User: How can a nanobody grip a site that mixes aromatic and aliphatic side chains with polar loops, where burying the greasy parts also means finding partners for hydrogen-bonding groups? The target is an MmcQ/YjbR family DNA-binding protein.

Target: MQSQRFGPDCEVFKIFDKMFMLIGAYSGKLLVTIKCKPEKSLEYQELYPLISAGYHLNNKHWISIASGDEITADLLQDLIKDSYDLVAGKLPVKERKLIQNV

Starting nanobody: QVQLVESGGGLVQVGGSLRLSCVVSGSIFSRSIVGWYRQAPGKRREMVADILPVGITDYAGSVKGRFTISRDNAKKTSYLQMNNVKPEDTGVYYCRLENQYEYWGQGTQVTVSS

This is the structural model for those sequences.
């Protein structure tokens, strides 16, 4: 589900009403922004030049990932899955049961 | 221990050019998003330009094509090149550094005169 909160060149991905991923185009380049635990966020930013603090998301729990050779498809998939799991795990019990049945 | 110092502000004629600098103390510069914001009297501070560690840039529509943000990681400095300035560009320009935390400079005044 897309949201206009972040502009027309930005796609927002949610579980119910909770965001877990944002994909934005900036000067023709894509950034994938996902939720991340603060300690892992610092670790990724130190290990990967293409990973920075979450753009437009002013908190400790988001990172932005630019495309490049050092960001393998497997790593990106793992980061997206981790973000989904973090957001899903904090949903109310009723909503968590709904996504388990789908 | 992170300090941001803006400089380069002043009086500039309509249609003229000015270059702002933001010097950052601290090793976090190279992994931080750098932004330039501005505030006119009685208005809210608004985004002007951002530059990510990898060099990806983003601009407010009102300055696109006229302003250019850049960074020099070796000098821990960001620049805002302001070309073809307009009266509405008048305001205090602030440098912003963002990673898990947010840091602001003191601001530098830009006044566009006709």
């Amino acid at each position: 589900m897309q949201s206009q909160r972040f502009g027309p060149d930005c796609e927002v991905f949610k579980i119910f009403d909770k965001m877990f991923m944002l994909i934005g185009a900036y000067s023709g380049k894509l950034l994938v922004t996902i939720k991340c635990k603060p300690e892992k966020s610092l670790e990724y930013q130190e290990l990967y030049p293409l990973i920075s603090a979450g753009y437009h998301l002013n908190n400790k729990h988001w990172i932005s990932i630019a495309s490049g050779d050092e960001i393998t498809a497997d790593l990106l998939q793992d980061l997206i899955k981790d973000s989904y799991d973090l957001v899903a795990g904090k949903l109310p019990v009723k909503e968590r049961k709904l996504i388990q049945n789908v | 221990q992170v300090q941001l110092v803006e400089s380069g502000g002043g009086l500039v004629q309509v249609g003229g050019s000015l270059r702002l600098s933001c010097v950052v103390s601290g090793s976090i510069f190279s992994r931080s998003i750098v932004g330039w914001y501005r505030q006119a009297p009685g208005k809210r501070r608004e985004m002007v330009a951002d530059i990510l560690p990898v060099g990806i840039t983003d601009y407010a529509g009102s300055v696109k094509g006229r302003f250019t943000i850049s960074r020099d990681n070796a000098k821990k400095t960001s620049y805002l090149q302001m070309n073809n300035v307009k009266p509405e560009d008048t305001g205090v320009y602030y440098c912003r550094l963002e990673n898990q935390y947010e840091y602001w400079g003191q601001g530098t005044q830009v006044t566009v005169s006709s």

Expert: It takes a match in both shape and polarity. Every structure and binding outcome here comes from computation, not experiment. Numbering runs sequentially along each chain, with no antibody scheme. The starting nanobody, our first working design, has no reliably predicted pose.

User: What do L52D and D58N in CDR2 do?

Expert: Predicted binding is weaker. The pair removes a hydrophobic side chain and relocates a negative charge, but neither design docks reliably, so contacts cannot explain the result.

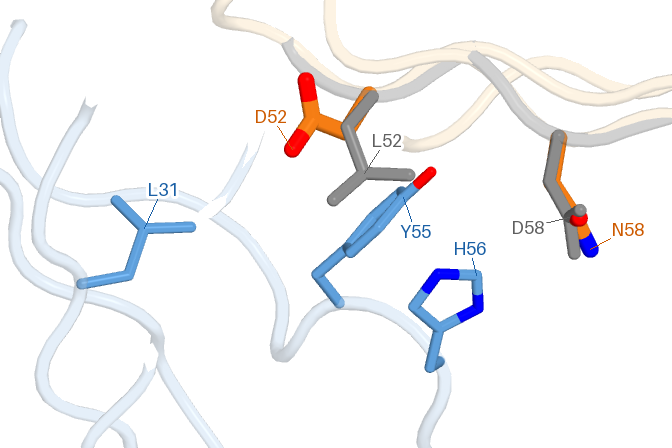
L52D and D58N near target Leu31, Tyr55 and His56 (blue), with old side chains gray, new ones orange, and the old binder laid onto the new pose. These views use one predicted model apiece and draw its polar contacts as dashes; a bond that most other predictions lack is treated as absent in the text.

User: And D58L alone?

Expert: It gives a predicted loss. Trading the carboxylate for a greasy side chain leaves the pose unresolved.

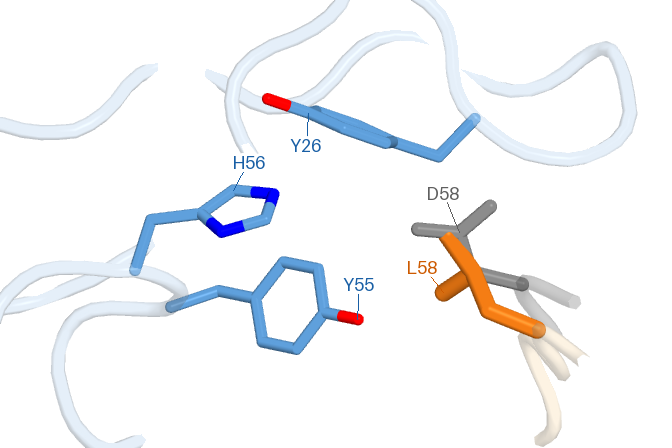
D58L beside target Tyr26, Tyr55 and His56.

User: What about R31D, D50N and E98D, one in each CDR?

Expert: Together they are predicted to diminish binding. With no dependable pose, the charge reversal, neutralized acid and shortened acid cannot be judged separately. The start remains the working design.

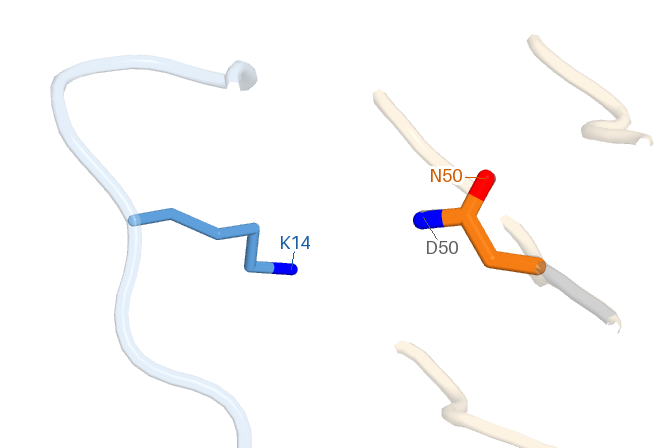
D50N near target Lys14, with the old binder laid onto the new pose.

User: How do P53H in CDR2 and Y101S in CDR3 fare?

Expert: They bring a predicted gain, and a credible pose appears. Binder His53 hydrogen-bonds to the backbone of target Pro49 and rests against target Ser52, while binder Ser101 makes no consistent contact. Histidine can donate a hydrogen bond where proline cannot, which may help, though removing the bulky tyrosine could matter too. Both changes enter the working design.

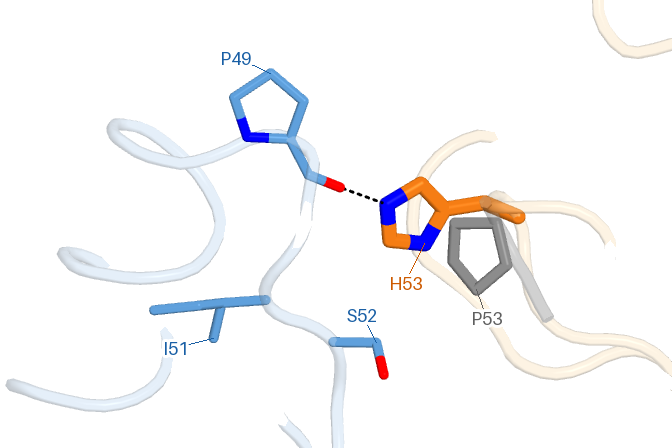
P53H with target Pro49, Ile51 and Ser52.

User: What happens with Q100E in CDR3?

Expert: Predicted binding is much weaker. Binder Gln100 hydrogen-bonds to the target's Pro38 backbone and lies against its Pro38, Leu42 and Lys60; with glutamate, the pose becomes uncertain. Losing the amide's hydrogen-bond donor may be costly in this arrangement.

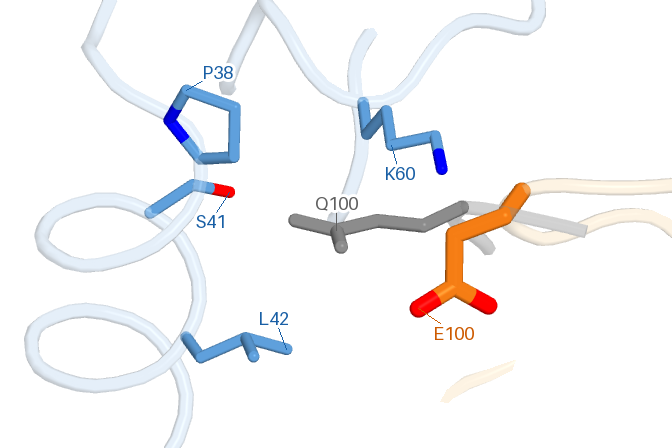
Q100E among target Pro38, Ser41, Leu42 and Lys60.

User: And I33T in CDR1, together with D58N?

Expert: This variant is a predicted loss. Binder Thr33 keeps target Tyr55 but loses Ala53. Binder Asn58 still touches target Tyr26 and bonds to Tyr55, but lacks the aspartate's packing against Tyr55 and His56. Hydrogen bonds elsewhere also rearrange, so neither change can be singled out.

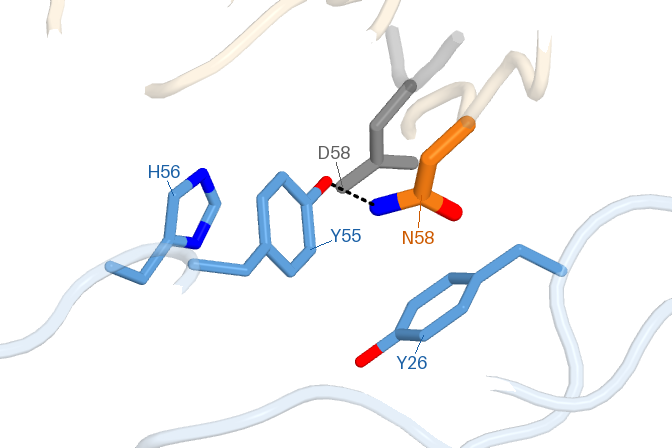
D58N beside target Tyr26, Tyr55 and His56.

User: What does Q100K do?

Expert: It is predicted to diminish binding sharply. Glutamine's contacts around target Pro38 give way to an unresolved pose. Since both charges fare badly, this working design seems to prefer the neutral amide.

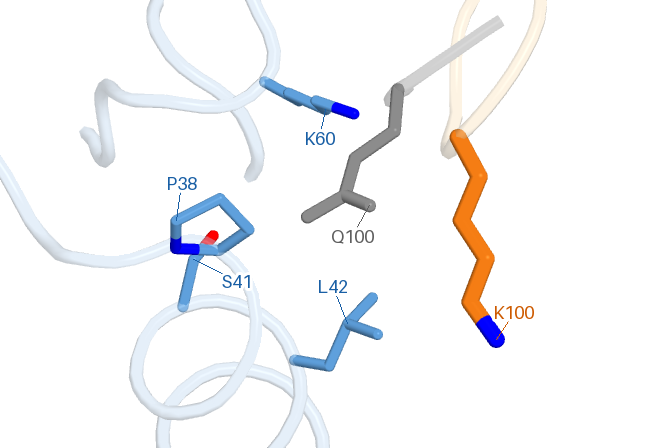
Q100K among target Pro38, Ser41, Leu42 and Lys60.

User: How about I33V?

Expert: Predicted binding is weaker. Valine, one carbon smaller, still meets target Tyr55 but no longer Ala53, suggesting that isoleucine's reach is useful in this pose. The working design still carries only P53H and Y101S.

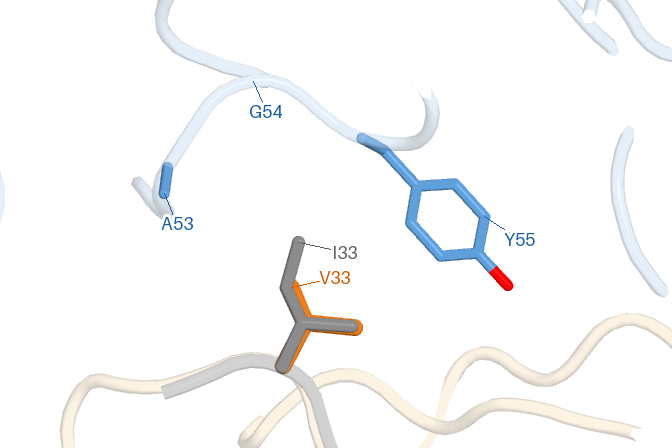
I33V near target Ala53, Gly54 and Tyr55.

User: What comes of combining V54G in CDR2 with D58N and Q100E?

Expert: The combination is predicted to boost binding and becomes the working design. The pose shifts. Binder Gly54 only grazes target Pro49, whereas valine lies against target Leu50. Binder Asn58 keeps target Tyr26 and exchanges the Tyr55 and His56 contacts for a hydrogen bond to the Ser27 backbone. Binder Glu100 leaves target Pro38 and Leu42, stays against Lys60 and pairs backbone to backbone with Asn59.

Elsewhere, binder Asp50 gains bonds to target Tyr26 and loses one to His56, and binder Ile33 moves from target Ala53 to Ser52. Glycine's flexibility might permit a fit that accommodates Q100E, a large predicted loss on its own, but no variant isolates that effect.

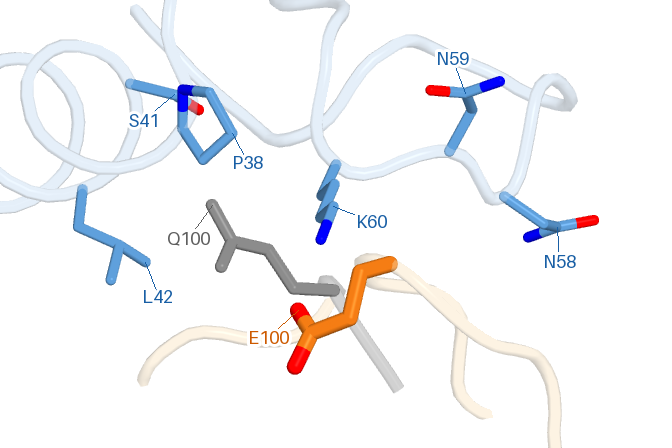
Q100E with target Pro38, Ser41, Leu42, Asn58, Asn59 and Lys60.

User: What about S101N?

Expert: Predicted binding is essentially unchanged. Either residue bonds to target Asn58 through its own backbone, which probably makes the swap immaterial. Binder Ser101 stays.

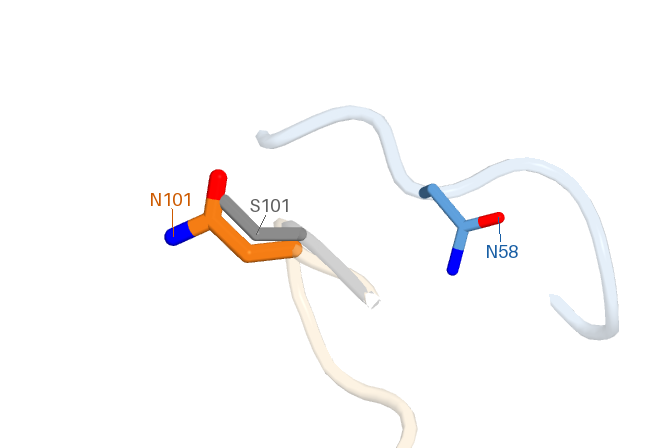
S101N beside target Asn58.

User: And T57L in CDR2, with R96L and E98Q in CDR3?

Expert: The result is a predicted loss. Binder Leu57 preserves the backbone bond to target Ser27, but binder Leu96 cannot replace arginine's hydrogen bonds to target His56 and Asn58. Binder Gln98 bonds to the target backbone at Gly54, His56 and Leu57, giving up glutamate's packing and side-chain bond with His56. A looser hold on that histidine may outweigh the contacts gained elsewhere.

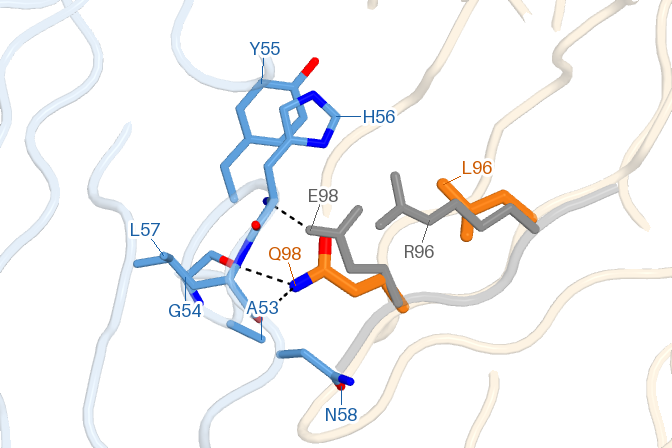
R96L and E98Q along target Ala53 through Asn58.

User: What does E98V do by itself?

Expert: It causes a large predicted loss, with no reliable pose. Binder Glu98 hydrogen-bonds to both the backbone and side chain of target His56. Short, nonpolar valine can make neither bond, a likely reason for the result.

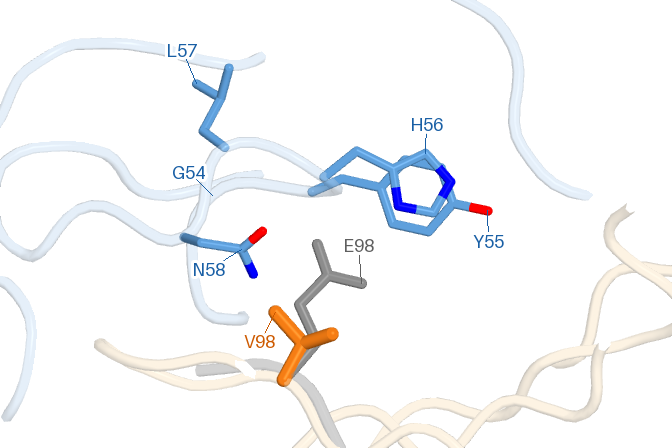
E98V laid onto the earlier design's pose, near target Gly54 through Asn58.

User: How do D50F in CDR2 and E100L fare?

Expert: Predicted binding is far weaker, and the placement is uncertain. Binder Asp50 touches and hydrogen-bonds to target Tyr26 and Tyr55; phenylalanine adds bulk without the carboxylate's oxygens. Leucine also removes the binder's charge beside target Lys60, so either change could contribute.

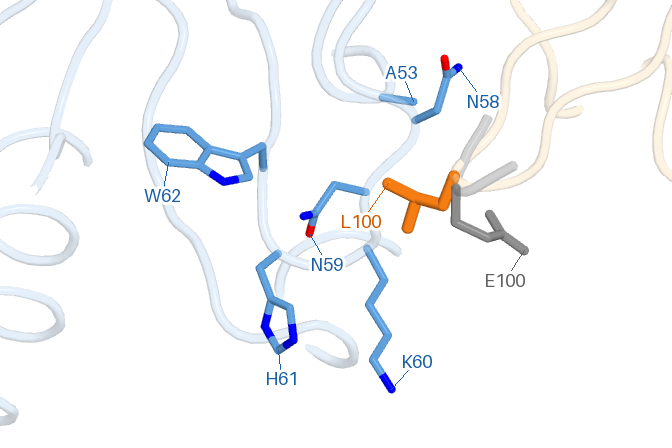
E100L laid onto the earlier design's pose, near target Ala53 and Asn58 through Trp62.

User: What about H53P with E98N?

Expert: They are predicted to diminish binding greatly, leaving no settled pose. Proline cannot reproduce binder His53's bonds to the backbone of target Gln45 and Ile51, and asparagine may be too short to engage target His56 as glutamate does. Their shares are unknown.

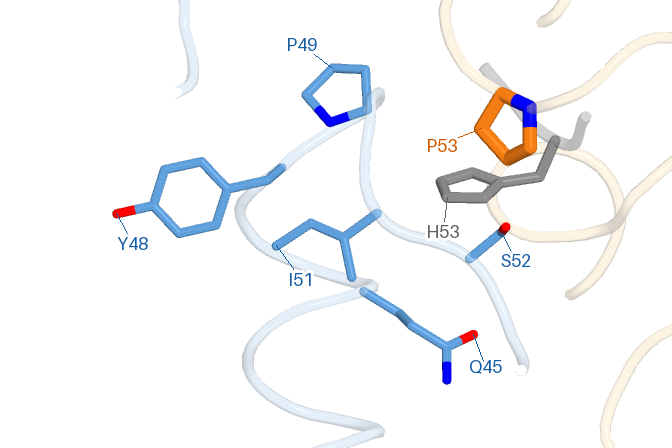
H53P among target Gln45, Tyr48, Pro49, Ile51 and Ser52.

User: And D50P, T57V and N58D?

Expert: A large predicted loss follows, again without a trustworthy pose. The original CDR2 residues together hold target Tyr26, Ser27 and Tyr55. Proline removes a backbone NH and an acid, valine a hydroxyl, and aspartate an amide donor, so the trio plausibly disrupts that network.

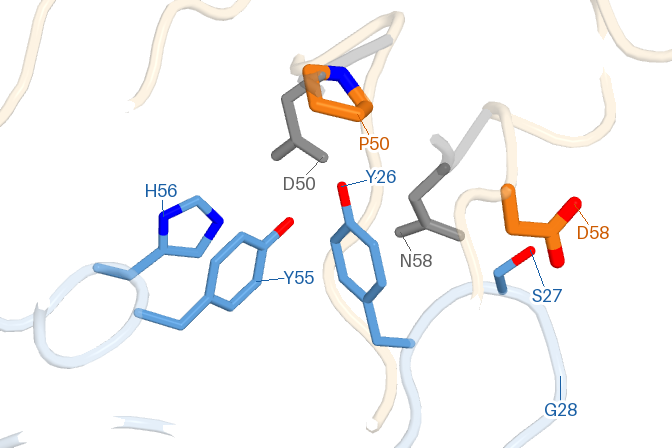
D50P and N58D laid onto the earlier design's pose, near target Tyr26, Ser27, Gly28, Tyr55 and His56.

User: What does I33T do alone?

Expert: Predicted binding is stronger, and Thr33 joins the working design. Isoleucine lies against target Ser52 and Tyr55, while threonine merely brushes Ser52, and binder His53 loses its bond to target Gln45. These contacts do not explain the gain. The earlier predicted losses at this position belong to a different pose, which may account for the contrast.

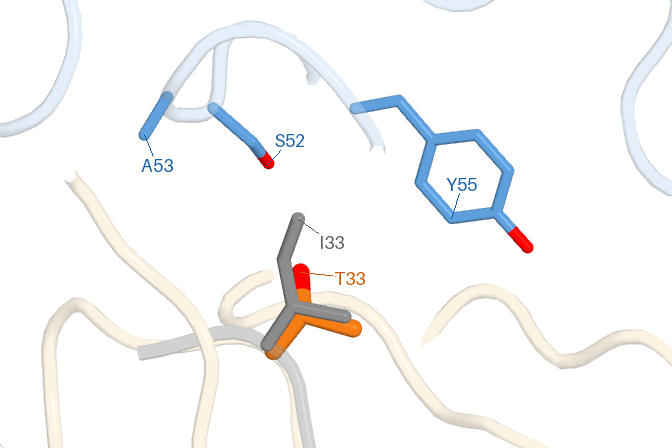
I33T near target Ser52, Ala53 and Tyr55.

User: How about L52R and S101P?

Expert: Predicted binding is much weaker, with no clear docking. Arginine puts a charge where binder Leu52 meets the ring of target Tyr26. Binder Ser101 only skims target Asn58, but proline could distort CDR3. Either might be responsible.

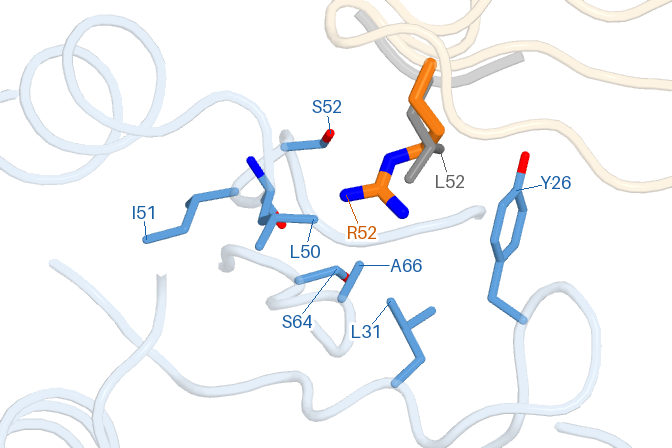
L52R laid onto the earlier design's pose, near target Tyr26, Leu31, Leu50, Ile51, Ser52, Ser64 and Ala66.

User: What comes of N58W and E100H?

Expert: The pair gives a steep predicted loss and an unresolved pose. Rings may fit poorly where binder Asn58 meets target Tyr26 and Ser27, or where binder Glu100 meets target Asn59 and Lys60.

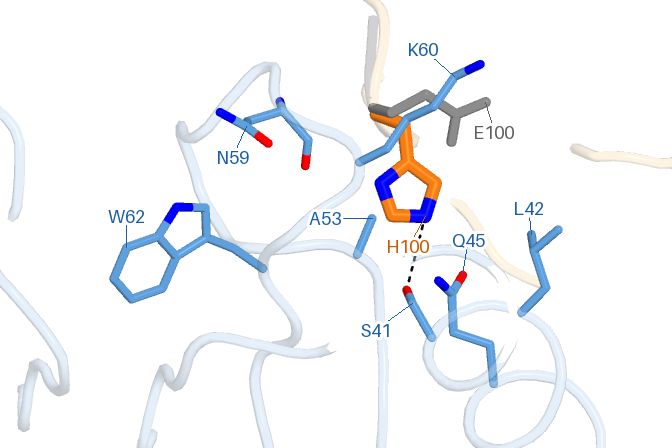
E100H among target Ser41, Leu42, Gln45, Ala53, Asn59, Lys60 and Trp62.

User: And H53R with S101T?

Expert: They are predicted to diminish binding. Binder Arg53 keeps histidine's contacts with target Pro49, Ile51 and Ser52 and adds bonds to the target backbone at Gln45 and Tyr48. Binder Thr101 gains a backbone bond to target Asn58. The added contacts leave the loss unexplained, though confining a long, charged side chain may carry a cost.

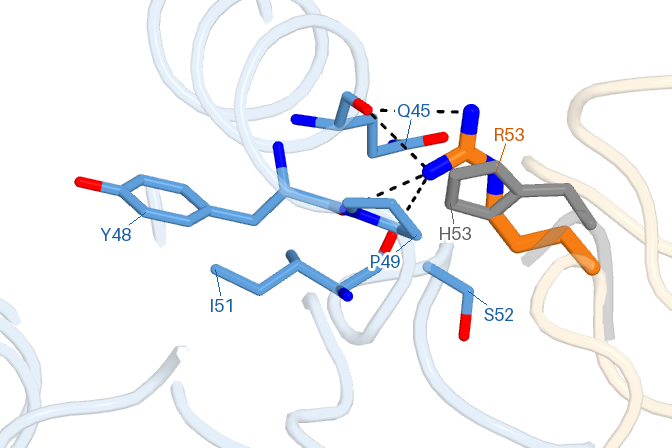
H53R among target Gln45, Tyr48, Pro49, Ile51 and Ser52.

User: Which design comes out best overall?

Expert: The one carrying I33T, P53H, V54G, D58N, Q100E and Y101S. Its predicted binding is far stronger than the start's, and its interface is modelled with confidence.

Final nanobody: QVQLVESGGGLVQVGGSLRLSCVVSGSIFSRSTVGWYRQAPGKRREMVADILHGGITNYAGSVKGRFTISRDNAKKTSYLQMNNVKPEDTGVYYCRLENESEYWGQGTQVTVSS

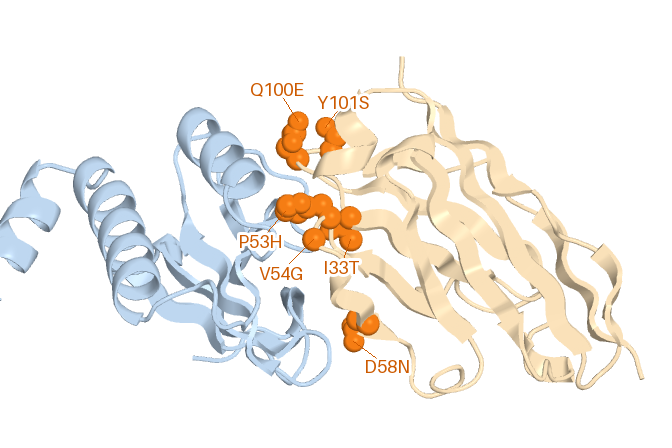
The final complex, with the target pale blue, the binder pale orange and side chains that differ from the start as orange spheres.

User: What does this target want from a binder?

Expert: The predictions favor a CDR2 that surrounds target Tyr26 with both polar and hydrophobic groups. Binder Asp50 offers a small acid to target Tyr26 and Tyr55, binder Leu52 and Ile56 supply aliphatic packing, and the binder's Thr57 backbone and Asn58 amide bond to target Ser27. Binder His53 adds a compact donor for the target's Ile51 backbone.

In CDR3, they favor long polar side chains, binder Arg96 and Glu98, around target His56, with the clearest evidence for Glu98. Binder Glu100 and Glu102 lie along target Asn58 to Lys60. In CDR1, binder Arg31 rests on target Leu42, and threonine is preferred to isoleucine at binder position 33 in the final pose.

The predictions discourage replacing these hydrogen-bonding residues with hydrophobic or bulky ones, charging binder position 52, or putting proline into the contact loops, although most of that evidence comes from combined changes. Extra hydrogen bonds do not guarantee a predicted gain, and a change disfavored in one pose can be worth revisiting once the pose shifts.